# Side-chain changes in a minibinder against a DUF302 protein

The target is a DUF302 domain-containing protein from Alphaproteobacteria.

Target sequence: MTKAALQTVAFSESGTAATSFQRALSSTLPVEEIVTRLKDRILAADLWVLHEINPQMLLHRGGYDIGPARQILFFHPRLMSRLLAADSAALLEVPLKFAVIGFREGRTELRWLDPGKAFARYRSPALAALGDELADVCESIVAGLDP

Starting binder: SSPEEARRIALRMIRELKRLIEETQRSGSIEDLQKVIGTIVKLEEGRPAPIRRILNRMGQIALDAANAGDPEVMAKALEALMEYAEEVQRMLEQ

All structures and binding changes described here are computed predictions, not experimental observations.

## Trial 1

Introduced into this binder, E23K/N67Q is a predicted improvement for binding. N67, on the binder's third helix, only grazes target L50, whereas glutamine, a methylene longer, hydrogen-bonds to the L50 backbone. Position 23, on the first helix, has no lasting target contact before or after. The extra reach is the likelier explanation, though the changes are not tested separately. Both enter the running best.

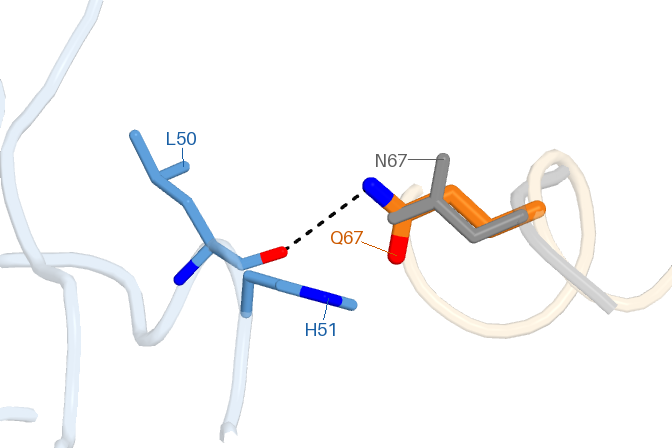
N67Q beside target L50 and H51, with the old side chain gray, the new one orange and target residues blue. Each close-up shows one of several predicted models, with close polar atoms joined by dashes; only those that persist from model to model count as bonds in the text.

## Trial 2

The way I see it, G59V/Q60M is a large predicted loss for binding. On the third helix, G59 brushes target W48, while Q60 rests against that ring and hydrogen-bonds to the backbone of target V49. The variant has no reliable pose. Valine may crowd the tryptophan, and methionine cannot replace the amide's hydrogen bond. Neither change is kept.

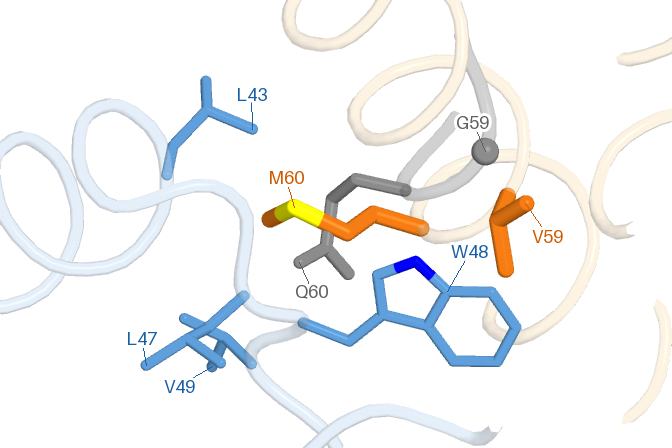
Q60M and G59V with target L43, L47, W48 and V49.

## Trial 3

What E45D/R53H does, basically, is boost predicted binding substantially. E45, in a binder loop, has no steady partner, but aspartate there lies against target R78 and forms a salt bridge. On the third helix, R53 hardly reaches target D46, whereas histidine hydrogen-bonds to it. The shorter, less flexible side chains may hold their polar groups in place better. Either could drive the gain, and both are carried forward.

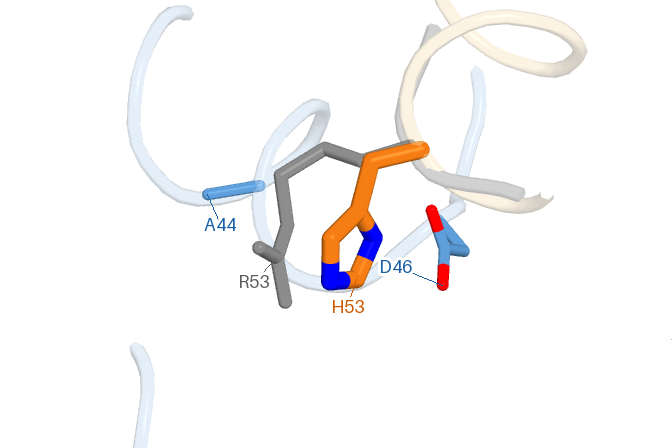
R53H with target A44 and D46.

## Trial 4

Think of M74L as a predicted downgrade to binding. Neither side chain at this position on the binder's fourth helix makes steady contact with the target, so the interface offers no explanation. The running best keeps M74.

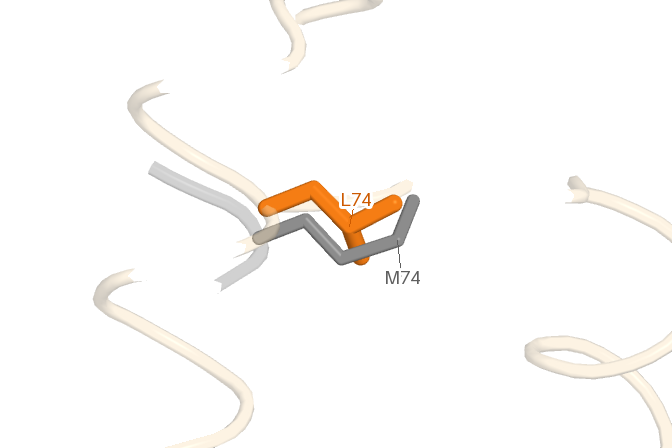
M74L, with no target residue close enough to draw.

## Trial 5

Introduced into this binder, I37M is a predicted setback for binding. I37, on the second helix, packs against target W48, and so does methionine. With the contact preserved, I can only infer that the stiffer, branched isoleucine fits the ring better. I37 stays.

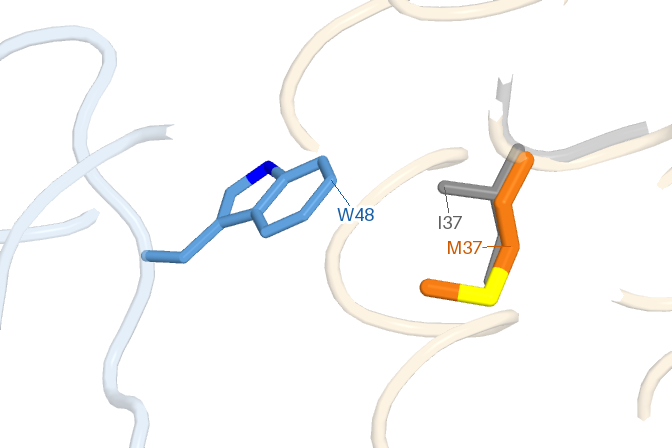
I37M beside target W48.

## Trial 6

The way I see it, E44Y/R57F is a heavy loss for predicted binding. E44, on the binder's second helix, forms a salt bridge with target R78, and R57, on the third, lies against target L43. With aromatic rings at both positions, no dependable pose emerges. Lost charge and added bulk are both plausible causes, and the pair is dropped.

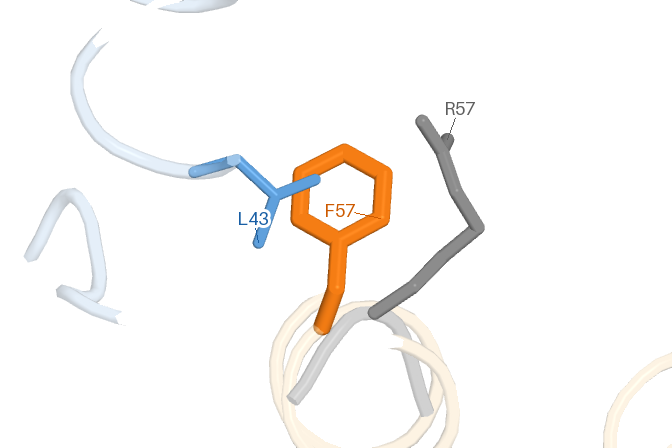
R57F near target L43, with the variant laid onto the earlier design's pose.

## Trial 7

What E44M does, basically, is reduce predicted binding. Methionine gives up the salt bridge to target R78 and settles against target H76, which binder V41 now touches too. Apparently this extra packing does not make up for the charge pair. E44 remains.

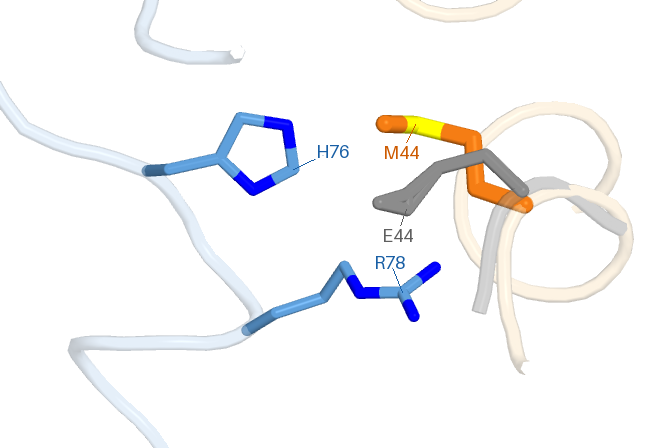
E44M with target H76 and R78.

## Trial 8

Think of L63E/Q67L as a major downgrade to predicted binding. Binder L63 covers W48 and L50 on the target strand, and Q67, a turn further along the helix, bonds to the L50 backbone. The variant cannot be placed with confidence. It puts a charge against a hydrophobic patch and a hydrocarbon where an amide was bonding, and either mismatch could be responsible. Both changes are discarded.

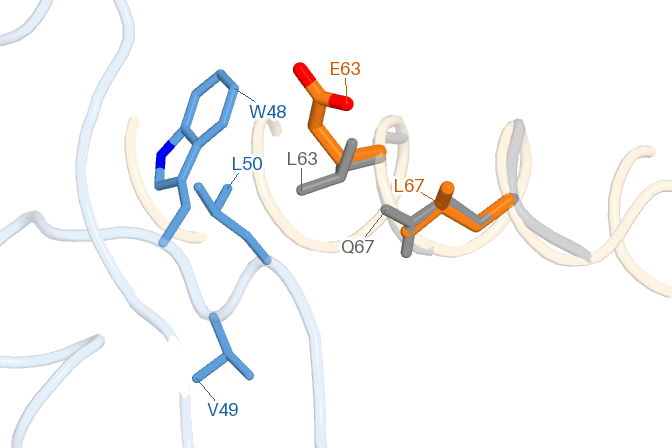
L63E and Q67L by target W48, V49 and L50, with the variant overlaid on the earlier design's pose.

## Trial 9

Introduced into this binder, R52H/R57D is a severe predicted setback. On the third helix, R52 packs against target D46 and forms a salt bridge with it, while R57 leans on target L43. The variant's pose is too uncertain to read. Histidine is shorter and mostly neutral, and aspartate lacks arginine's long aliphatic stem, so both contacts are probably compromised. The arginines stay.

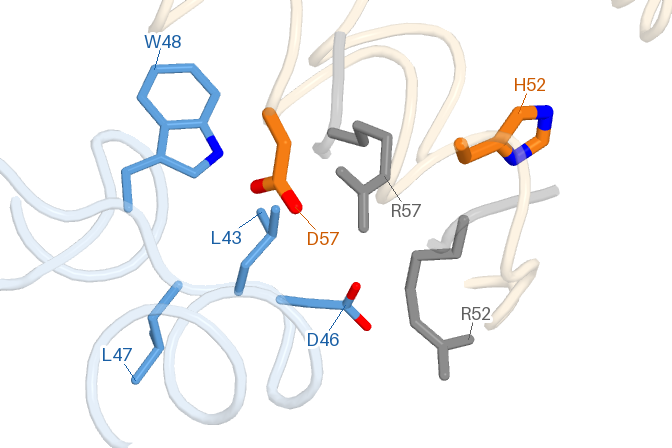
R52H and R57D with target L43, D46, L47 and W48, the variant placed on the earlier design's pose.

## Trial 10

The way I see it, E44K is a large loss for predicted binding. It replaces the acidic partner of target R78 with a positive charge, and no reliable pose results. Repulsion is the natural inference, and would explain why lysine fares worse than neutral methionine. The change is not kept.

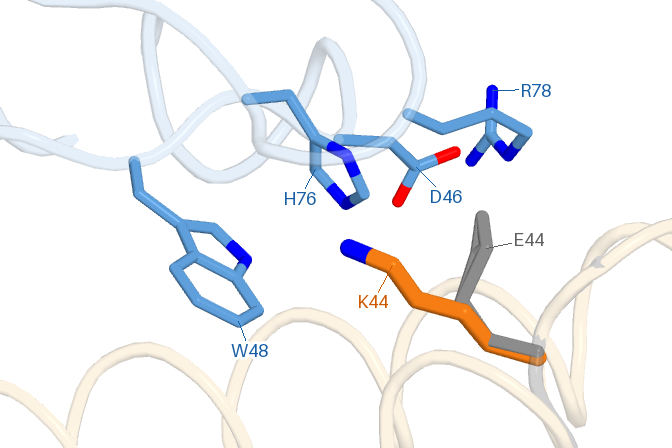
E44K with target D46, W48, H76 and R78, the variant laid onto the earlier design's pose.

## Trial 11

What E44I/D45E does, basically, is weaken predicted binding. Isoleucine only skims target H76 and R78, and the longer glutamate at binder position 45 has no steady contact, just as before trial 3. Neither position now forms a salt bridge with R78, which likely accounts for the decline, though the blame cannot be divided. The running best keeps E44 and D45.

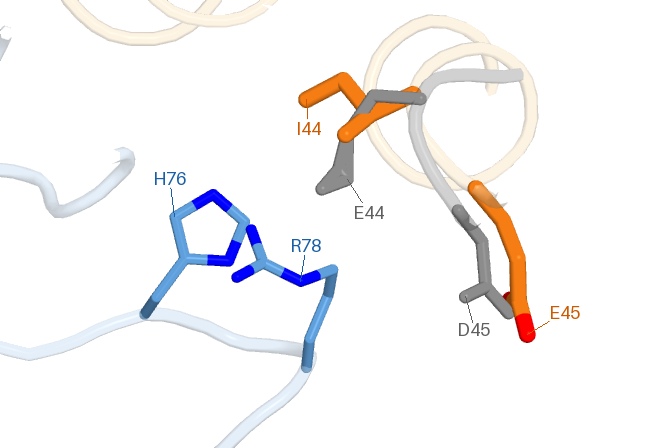
E44I and D45E with target H76 and R78.

## Trial 12

Think of E44Y, this time alone, as a steep downgrade to predicted binding. Tyrosine packs against target R78 and D46 and hydrogen-bonds to D46. However, the salt bridge to R78 is gone, and binder R52 loses both its packing and its salt bridge with D46. The ring seems to gain its contacts by displacing a better partner. E44 is retained.

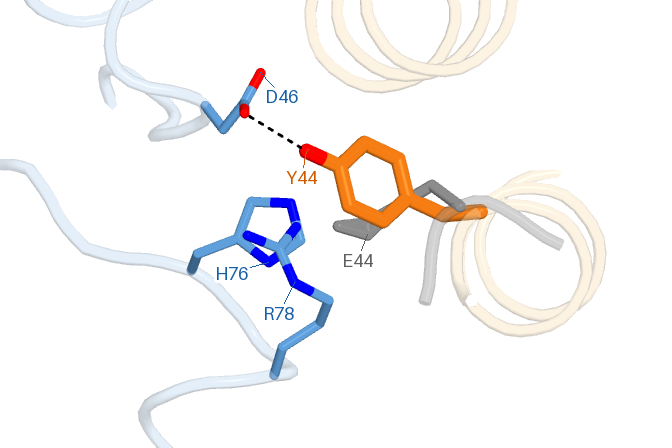
E44Y with target D46, H76 and R78.

## Trial 13

Introduced into this binder, Q60V is a major setback for predicted binding. Q60 lies against target V49 and hydrogen-bonds to its backbone, while valine simply packs on target W48. Binder V41 picks up a backbone hydrogen bond with target R78, apparently without compensating. This points to the amide's grip on the strand as important, consistent with the methionine variant in trial 2. Q60 stays.

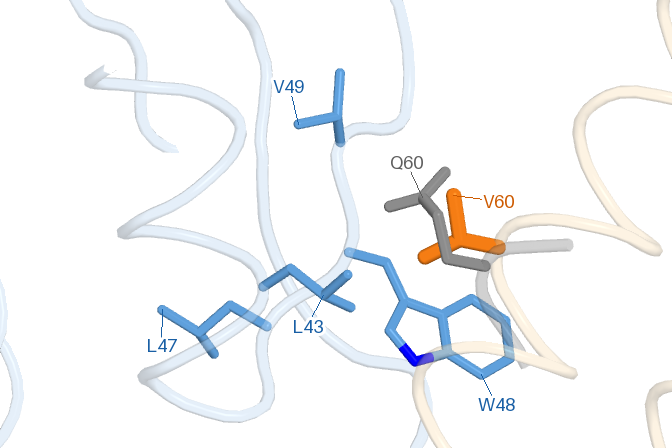
Q60V with target L43, L47, W48 and V49.

## Trial 14

The way I see it, H53R/G69E is a large predicted loss for binding. Restoring arginine trades the histidine's hydrogen bond to target D46 for a glancing touch, although binder V41 gains contact with target H76. Position 69, in a binder loop, has no steady target contact either way. The result fits a preference for histidine, but replacing a loop glycine could also strain the binder. Neither change is adopted.

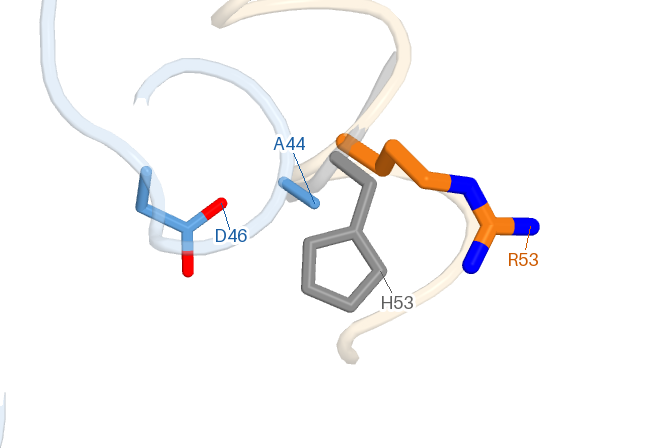
H53R with target A44 and D46.

## Trial 15

What D64N does, basically, is boost predicted binding. It removes a negative charge from the binder's third helix, between the strand-binding L63 and Q67. Neither aspartate nor asparagine steadily touches the target, so the contacts leave the gain unexplained. N64 joins the running best.

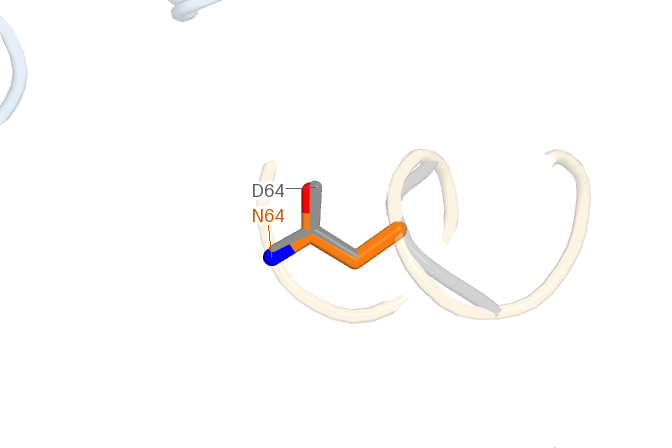
D64N, with no target residue near enough to show.

## Trial 16

Think of H53E/N56F as a sharp downgrade to predicted binding. Binder H53 and N56 both pack against target D46; H53 also hydrogen-bonds to it, and N56 to target W48 and H76. The variant has no trustworthy pose. Glutamate would face a like charge, and phenylalanine would push a bulky ring into a polar network, so either could be at fault. Both are dropped.

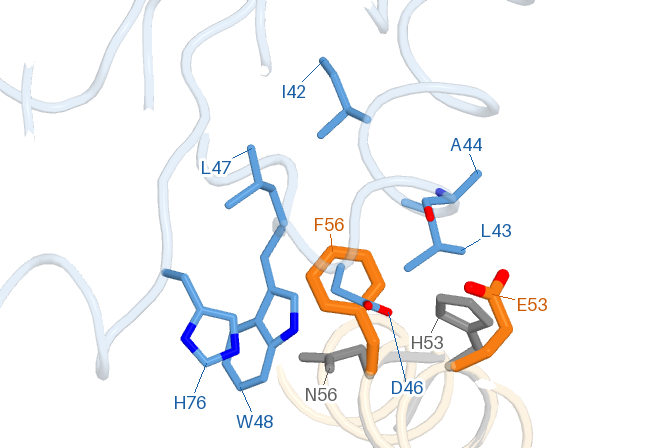
N56F and H53E among target I42, L43, A44, D46, L47, W48 and H76, with the variant overlaid on the earlier design's pose.

## Trial 17

Introduced into this binder, E44D/G59T is a large predicted setback for binding. Binder E44 rests on target H76 while pairing with R78, and binder G59 just brushes target W48. The variant's placement is unreliable. Aspartate keeps the charge but may fall short of R78, while threonine, like valine earlier, may crowd W48. The two effects cannot be separated, and neither change is kept.

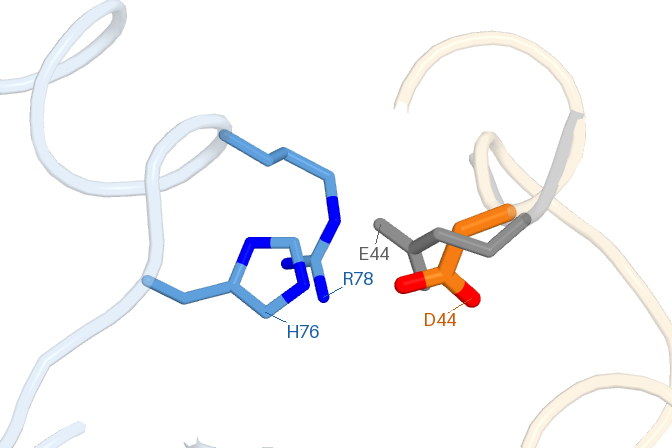
E44D by target H76 and R78, with the variant placed on the earlier design's pose.

## The resulting design and what the target favors

The best design overall comes from trial 15 and carries E23K/E45D/R53H/D64N/N67Q. It is predicted to bind far better than the starting design, with a confidently modelled interface.

Final binder: SSPEEARRIALRMIRELKRLIEKTQRSGSIEDLQKVIGTIVKLEDGRPAPIRHILNRMGQIALNAAQAGDPEVMAKALEALMEYAEEVQRMLEQ

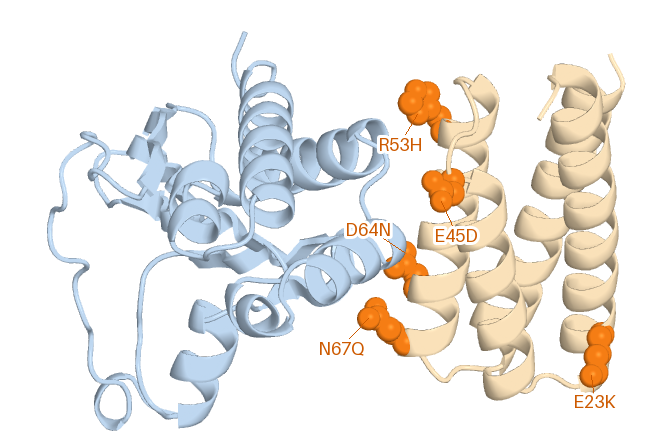
The whole final complex, with the target pale blue, the binder pale orange and side chains that differ from the start as orange spheres.

The predictions favor hydrophobic side chains around target W48: binder I37, V41 and L63, with V41 also reaching target P77 and L63 reaching L50. Along the same strand, they favor glutamines at binder positions 60 and 67, bonding to the backbone of target V49 and L50.

Beside this patch, they favor matched polar partners. Target R78 takes a salt bridge from binder E44 and packing from D45. Target D46 is held by binder R52, H53 and N56, with N56 also bonding to target W48 and H76. Binder R57 covers target L43.

The predictions most clearly discourage a positive, aromatic or hydrophobic replacement for E44, valine at 60 and methionine at 37, as well as leucine at 74, away from the interface. Paired changes also suggest avoiding branched side chains at 59, bulk at 56 and acids at 53, 57 or 63. Throughout, extra packing is not predicted to repay the loss of a well-placed salt bridge or hydrogen bond.